Refining a minibinder against a DUF1934 protein

A binder for this site has to cover a surface of mixed chemistry. The target, a DUF1934 domain-containing protein from Proteinivorax, presents β-strands and loops in which aliphatic and aromatic side chains lie among polar and charged ones. The problem is to bury the greasy parts without leaving a charge or hydrogen-bonding group short of a partner.

Target sequence: MDSINLIISSSQNNEGERSNIQVDAKGKLYTKSGTDYIVYDEPEGTGLDGTTTTVKVKEGKVTLIRSGMTNMKQIFFPGEKTESIYKTPYGNFLVEVDAQNVEVQKFDNEIKIYLEYNLRVAGESVGHQTLNLTAIKP

Starting binder, 70 residues: SSAYPPERTRREVFRLFLREYSLGGQPDPRMLGKFLAFVRSGDAEETAKGLDDRERRIFESQLERVERRQ

Here is the predicted structure of the unmutated complex.
């Protein structure tokens, strides 16, 4: 299990208006039975304090698992619509993901993950999103 | 900004929040609950009173931006 630095960003472009979210975190990386696992605690100050996120990567499929203060399991696999329940102290909300692209690049000291998907939350279409996660070994 | 914006405006504010403040489909759950309640109630002033300073600035900015596009 290796210590890593994580850079996680999400962006969108809606009618020429761009928005970005970026999170820096420290985490752990390990591989078991052909599956890579990235584990980190969500940073304080985002409303996600007390949530641990696990990113599973296997054969073109990425699964985000959140546990603790919030709980959710979301699968990203091209051409598949998936549903999850975002369980929180403030309510449970349906999250739907329609992934268009899932790209994973592995290097000796880093893993780069790119997700491209449409998002719906609590019945409302959020639109097209991208997520980039870079895990870097010291 | 209207004190009771129409449903279309309220839903667009909710969608804008989700677009700008969701990371991997995990928006801030407190704000998510408040913004969804705004869609249902339509009461912008009451919604703003229930938010902290940072949340309120986001909400009021988003409401203004959506209303300008109307």
């Amino acid at each position: 299990m290796d210590s890593i630095n994580l850079i996680i960003s999400s962006s969108q472009n809606n009618e020429g208006e761009r928005s970005n979210i970026q999170v820096d975190a420290k985490g752990k990386l390990y591989t078991k039975s052909g599956t890579d696992y990235i584990v980190y605690d969500e940073p304080e100050g985002t409303g996600l304090d007390g949530t641990t996120t696990t990113v599973k990567v296997k054969e073109g499929k990425v699964t985000l698992i959140r546990s603790g203060m919030t709980n959710m399991k979301q699968i990203f696999f091209p051409g598949e619509k998936t549903e999850s329940i975002y369980k929180t102290p403030y309510g449970n909300f349906l999250v739907e993901v329609d992934a268009q692209n899932v790209e994973v690049q592995k290097f000796d000291n880093e893993i780069k993950i790119y997700l491209e998907y449409n998002l719906r939350v609590a019945g409302e279409s959020v639109g097209h999103q991208t997520l980039n996660l870079t895990a870097i070994k010291p | 900004s209207s004190a009771y914006p129409p449903e279309r405006t309220r839903r667009e504010v909710f969608r804008l929040f989700l677009r700008e403040y969701s990371l991997g489909g995990q928006p801030d759950p407190r704000m998510l609950g408040k913004f969804l309640a705004f869609v249902r109630s339509g009461d912008a002033e009451e919604t703003a009173k229930g938010l902290d300073d940072r949340e309120r600035r986001i909400f009021e900015s988003q409401l203004e931006r959506v209303e300008r596009r109307q």

The binder meets the target mainly through its first two helices and the loop between them. All structures here are predicted, and each effect comes from comparing computed interfaces, with nothing measured. Every variant is built on, and compared with, the best design so far, called the parent sequence.

Variant 1. The changes are G25→L/Q26→T/G33→A. In the binder's loop, G25 grazes a largely hydrophobic target patch, while Q26 hydrogen-bonds to target R66 and T70 and lies against L48 and Y86. G33, in helix 2, brushes target F93. The variant is a better predicted binder and becomes the parent sequence. L25 nestles among target M72, Q74, F76, Y117 and L119, T26 keeps the bond to R66, and A33 makes only light contact. Filling the patch with leucine is the likeliest gain, though the changes are not tested separately.

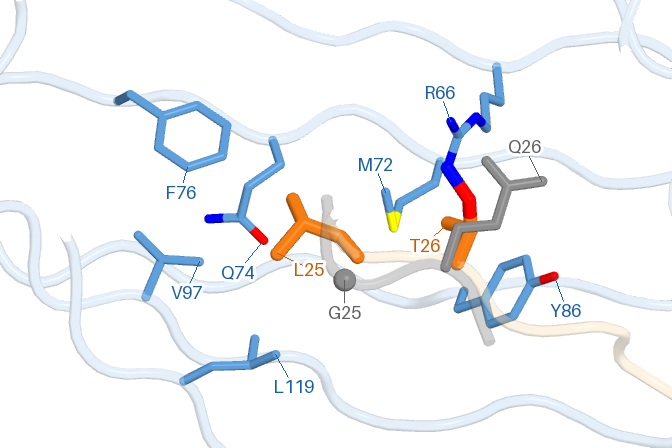
G25→L and Q26→T near target R66, M72, F76 and Y86, with old side chains gray, new ones orange and target residues blue. Only one of the repeated predictions is pictured each time, with dashes for its possible hydrogen bonds; the text goes by what most predictions agree on, which may be fewer bonds.

Variant 2. Next comes R15→A/L18→D/L32→G. In helix 1, R15 forms a salt bridge with target E124, and L18 rests on target V121 and V126. L32, in helix 2, sits against target Y86, F93 and V121. The combination is predicted to be strongly deleterious, and no reliable binding pose emerges. Losing a charge pair, placing a carboxylate beside valines and stripping a hydrophobic side chain could each contribute.

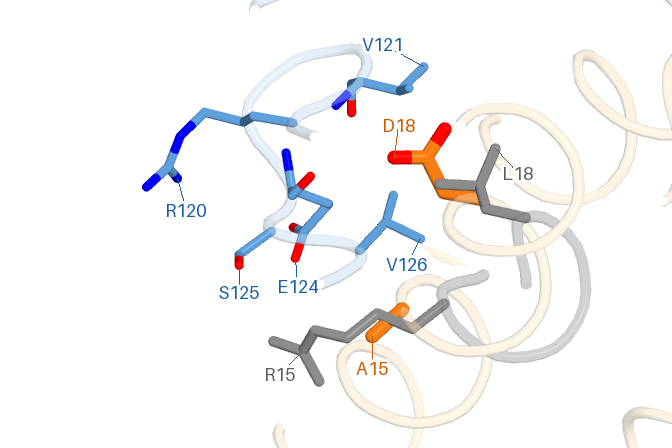
R15→A and L18→D, laid onto the parent's pose, with target V121, E124 and V126.

Variant 3. In T26→K/D28→S/R54→D, the loop's T26 bonds to target R66 and touches M72 and Y86, D28 touches target G47, and R54 in helix 4 has no steady partner. This is a much poorer predicted binder. K26 trades threonine's contacts for one with target L48, and S28 only skims target T46. The lost hydrogen bond and a positive charge introduced near R66 are plausible causes.

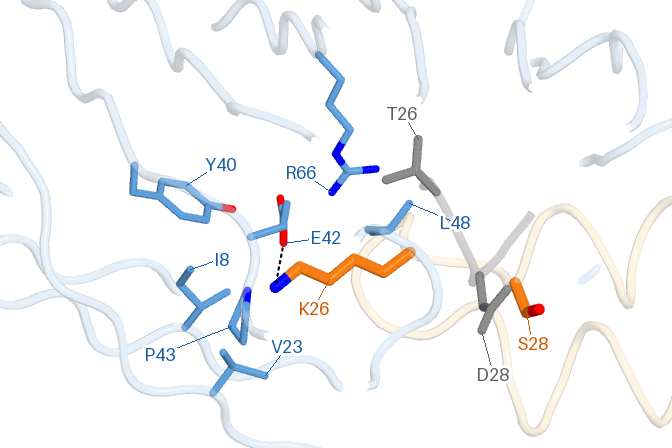
T26→K and D28→S with target E42, L48 and R66.

Variant 4. R19→E/E20→L alters helix 1. R19 pairs with target E17 and hydrogen-bonds to Q12 and the V126 backbone, while E20 grazes target Q12 and I21. The pair is predicted to be deleterious. E19 finds a hydrogen bond to target N14 but loses arginine's polar links, and L20 has no lasting contact. An acid probably suits this acidic edge of the target poorly.

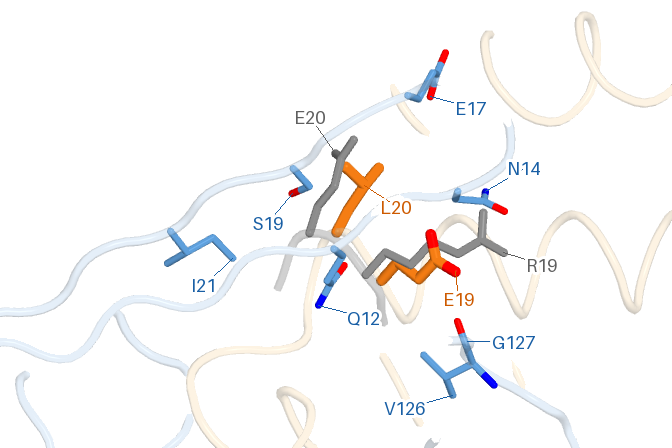
R19→E and E20→L with target Q12, N14, E17 and V126.

Variant 5. P29→M/R30→M replaces the start of helix 2, where P29 lies against target T88 and Y90, and R30 against Y90. The result is a far poorer predicted binder. Both methionines find contacts, M29 with target L48, Y86 and F93, but the pose shifts and binder L25 loses target F76. The new packing seems to come at the expense of the original fit.

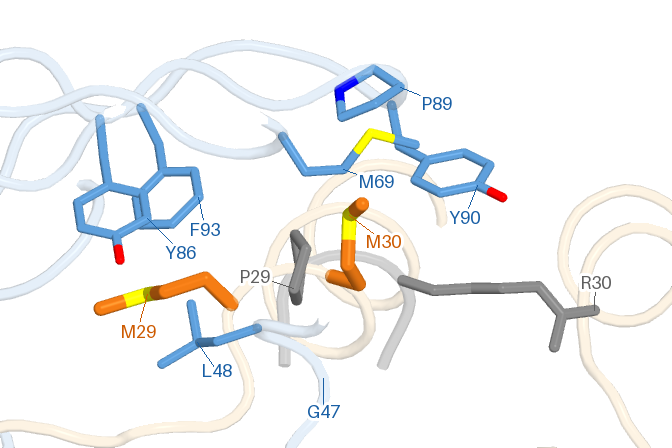
P29→M and R30→M with target L48, Y86, Y90 and F93.

Variant 6. With F14→R/P29→T, the affected residues are F14 in helix 1, which touches target A122 and E124, and again P29, beside target T88 and Y90. The effect is predicted to be strongly deleterious. The complex has no dependable pose, so contacts cannot apportion blame, although proline's rigidity may be needed where the loop enters the helix.

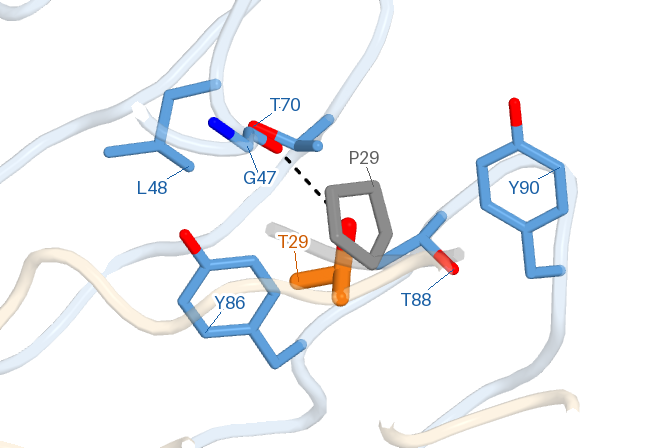
P29→T with target Y86, T88 and Y90.

Variant 7. L18→V/Y21→I changes two helix 1 residues: L18 covers target V121 and V126, and Y21 brushes target I21. The variant is a poorer predicted binder. V18 reaches only V126, and the binder's new I21 has no steady contact. Both new residues are β-branched, which helices tend to disfavor, so the cost may lie within the binder.

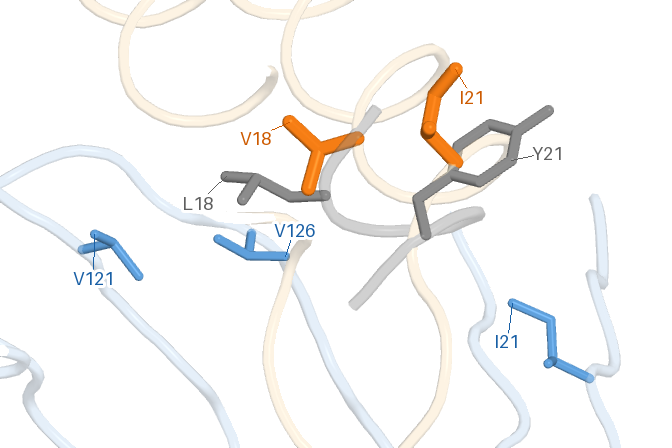
L18→V and Y21→I with target I21, V121 and V126.

Variant 8. The changes are A33→I/R69→L. A33 lightly touches target Y90 and F93, and R69, in helix 4, has no steady partner in this parent. A much poorer predicted binder results. I33 now presses against both rings, while L69 makes no lasting contact. The contacts do not explain the loss, though isoleucine may be too bulky for helix 2 to sit comfortably.

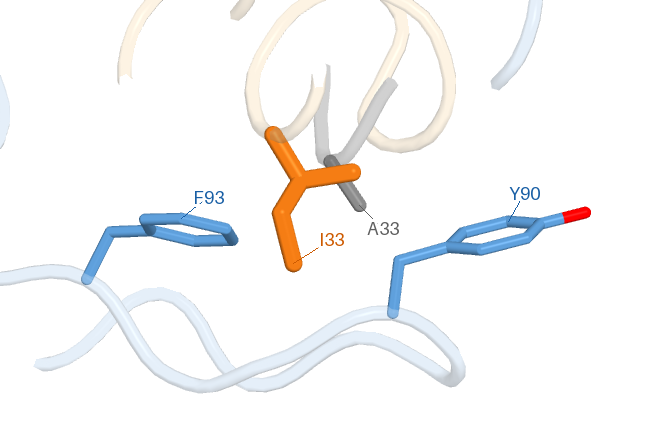
A33→I with target Y90 and F93.

Variant 9. P27→N changes a single loop residue whose backbone hydrogen-bonds to target Y86. It is predicted to be deleterious. N27 keeps that bond, but binder T26 loses target M72 and Y86, and binder D28 loses target G47. Proline probably holds the loop in a shape that positions its neighbors.

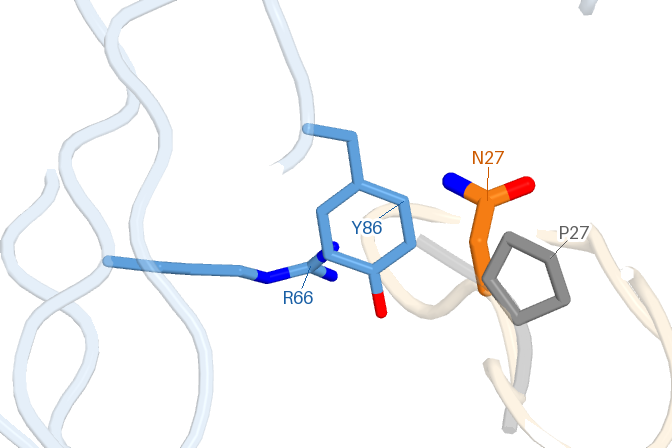
P27→N with target R66 and Y86.

Variant 10. R19→V/R30→L replaces the arginine linked to target Q12, E17 and V126, and the one lying against target Y90. This is a poorer predicted binder. L30 still meets Y90, whereas V19 only skims target Q12, N14 and S19. The likelier cost is at position 19, where a short nonpolar side chain cannot reproduce arginine's bonds.

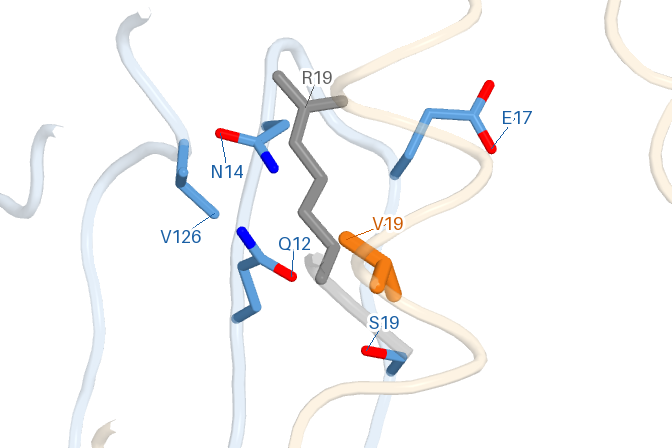
R19→V with target Q12, N14, E17 and V126.

Variant 11. L32→Y acts alone on the helix 2 leucine that sits among target Y86, F93 and V121. The change is predicted to be strongly deleterious, leaving no trustworthy pose. The space probably fits a leucine closely and cannot take a rigid ring with a hydroxyl.

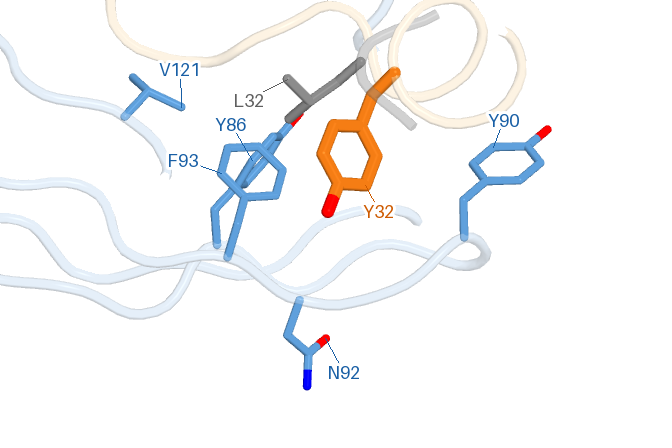
L32→Y with target Y86, F93 and V121.

Variant 12. In R11→Y/S22→N, helix 1's R11 forms a salt bridge with target E124, and the loop's S22 grazes target S10 and I21. The pair gives a poorer predicted binder. Y11 still touches E124, and N22 gains a hydrogen bond to target Q129. That bond may not make up for the lost charge pair.

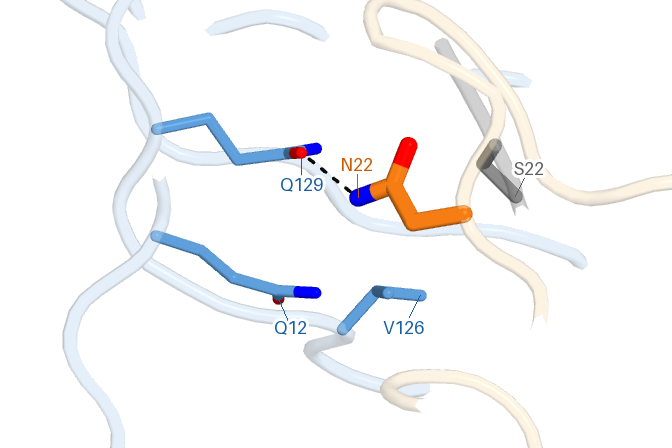
S22→N with target Q12, V126 and Q129.

Variant 13. P29→W changes only the proline beside target T88 and Y90. The variant is a far poorer predicted binder. W29 contacts target Y86, T88 and F93, but the pose moves and binder T26 loses its bond to target R66. Together with the methionine and threonine variants, this suggests that the site favors proline's compact ring and fixed backbone.

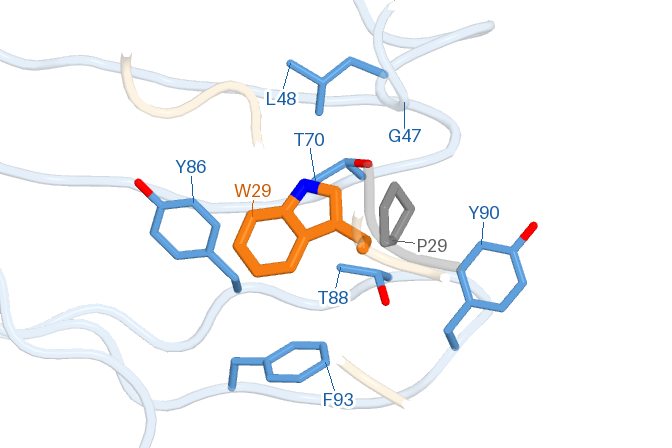
P29→W with target Y86, T88, Y90 and F93.

Variant 14. L18→G removes the side chain resting on target V121 and V126. The change is predicted to be neutral, and the parent sequence stays. G18 only brushes target Q12, but binder F14 now reaches V126, and binder L36 and V39 reach target E124. These contacts may compensate. Losing leucine's packing is therefore unlikely, by itself, to explain variants 2 and 7.

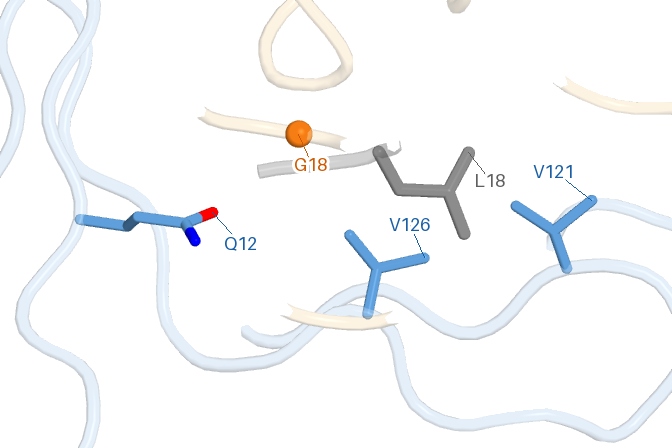
L18→G with target Q12, V121 and V126.

Variant 15. D28→K/L36→I changes the loop aspartate touching target G47 and the helix 2 leucine against target F93 and A122. The outcome is predicted to be deleterious. K28 touches target T46 and G47, and I36 keeps leucine's partners, so the contacts offer no clear explanation. Aspartate often stabilizes the start of a helix, a role lysine would fill poorly.

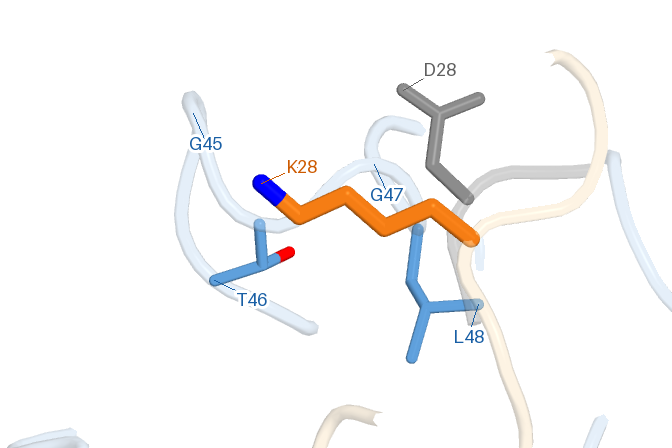
D28→K with target T46, G47 and L48.

Variant 16. G24→R replaces a loop glycine that only skims target S10 and L131. The variant is a better predicted binder and becomes the parent sequence. R24 lies along target V23, hydrogen-bonds to Y40 and forms a salt bridge with E42, while its backbone bonds to R66. These gains apparently outweigh having the like charge of target R66 close by.

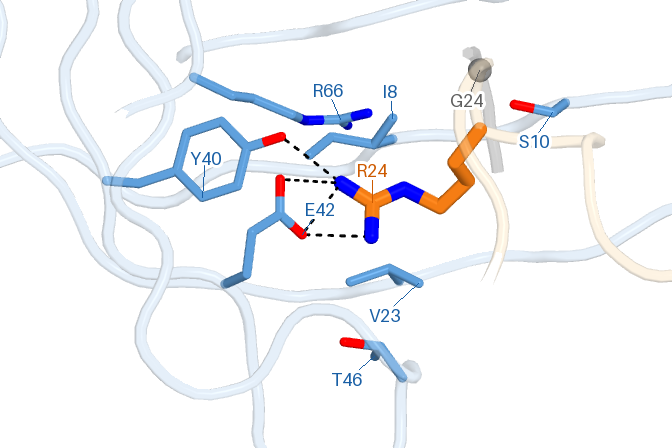
G24→R with target V23, Y40, E42 and R66.

Variant 17. The changes are F14→L/S22→A. In this parent, F14 touches target E124 and the S22 backbone bonds to target Q129. The pair is predicted to be beneficial and is carried forward. L14 keeps the E124 contact, and A22 lightly touches target L119 and Q129. Elsewhere, binder L25 gains target L64 and binder L36 regains target A122. The smaller side chains may let the binder settle more snugly, but neither can be credited alone.

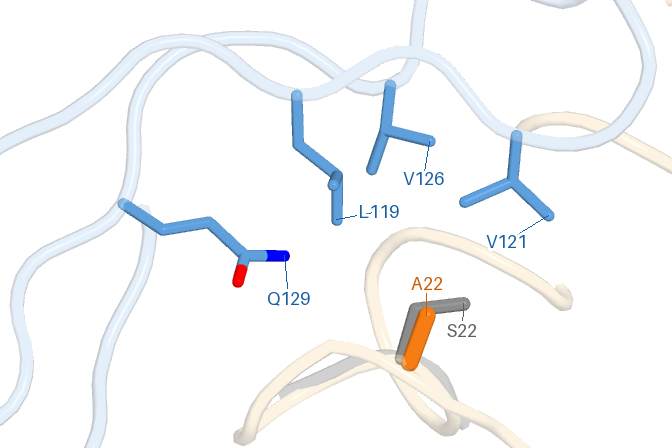
S22→A with target L119, V121, V126 and Q129.

Variant 18. R8→S/L51→M changes a helix 1 residue and a later loop residue, neither in steady contact with the target. This is a better predicted binder, and it becomes the parent sequence. The new residues make no lasting contact either, so the interface does not explain the gain. An effect on the binder's own fold is possible.

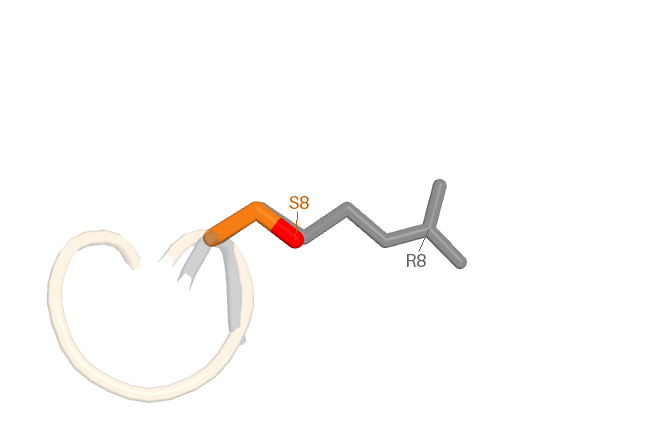
R8→S, with no target residue near enough to be drawn.

Variant 19. L16→W/R19→E acts on helix 1, where L16 touches target E17. R19 now pairs with target E15, contacts Q12 and N14, and bonds to the V126 backbone. A poorer predicted binder results. W16 only grazes target E15, and E19 bonds to target N14 but lacks the salt bridge and backbone bond. Every variant replacing R19 does worse, which points to a role for its charge and reach, although each carries a second change.

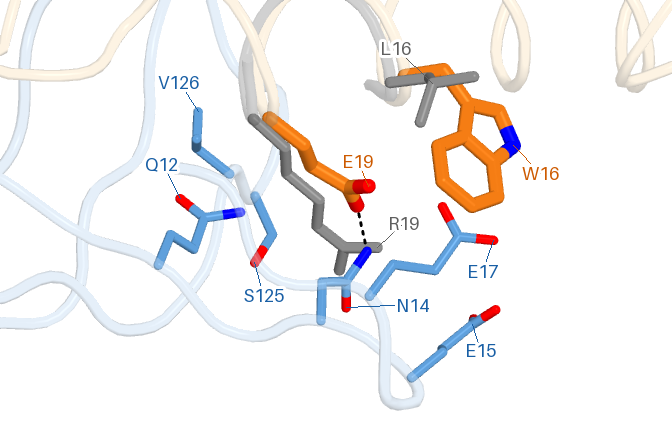
L16→W and R19→E with target Q12, N14, E15, E17 and V126.

The best design overall is variant 18, a far better predicted binder than the start, with a confidently modelled interface. It carries R8→S/F14→L/S22→A/G24→R/G25→L/Q26→T/G33→A/L51→M.

Final sequence: SSAYPPESTRREVLRLFLREYALRLTPDPRMLAKFLAFVRSGDAEETAKGMDDRERRIFESQLERVERRQ

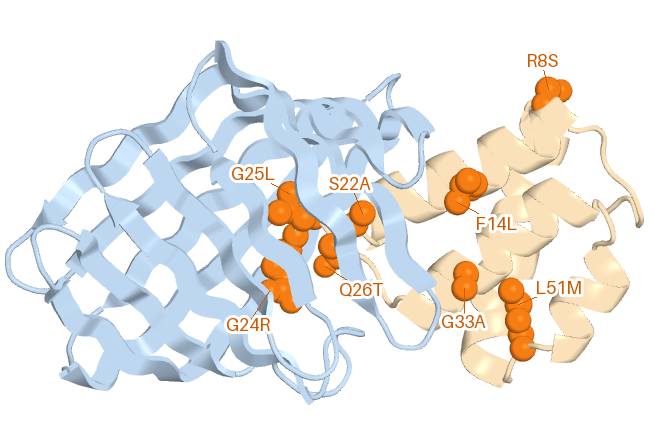
The final complex, with the target pale blue, the binder pale orange and the side chains that differ from the start as orange spheres.

The predictions favor a binder whose central loop carries much of the interface. They favor an arginine at 24 reaching target Y40 and E42, a leucine at 25 in the patch around target L64, M72, F76 and Y117, and a threonine at 26 bonding to target R66. Prolines at 27 and 29 appear to hold the loop and the start of helix 2 against target Y86, T88 and Y90.

On either side of the loop, the favored helix 2 offers leucine-sized side chains at 32 and 36 to target F93 and its neighbors. The favored helix 1 offers arginines at 11 and 15 to target E124, and one at 19 to the acidic edge at target E15 and E17. Position 18 can lose its side chain at little predicted cost. The predictions disfavor replacing either proline or putting tyrosine at 32 and, less certainly, an acid at 19, lysine at 26 or extra bulk at 33. Added contacts tend to help where they fill open space and leave the pose intact.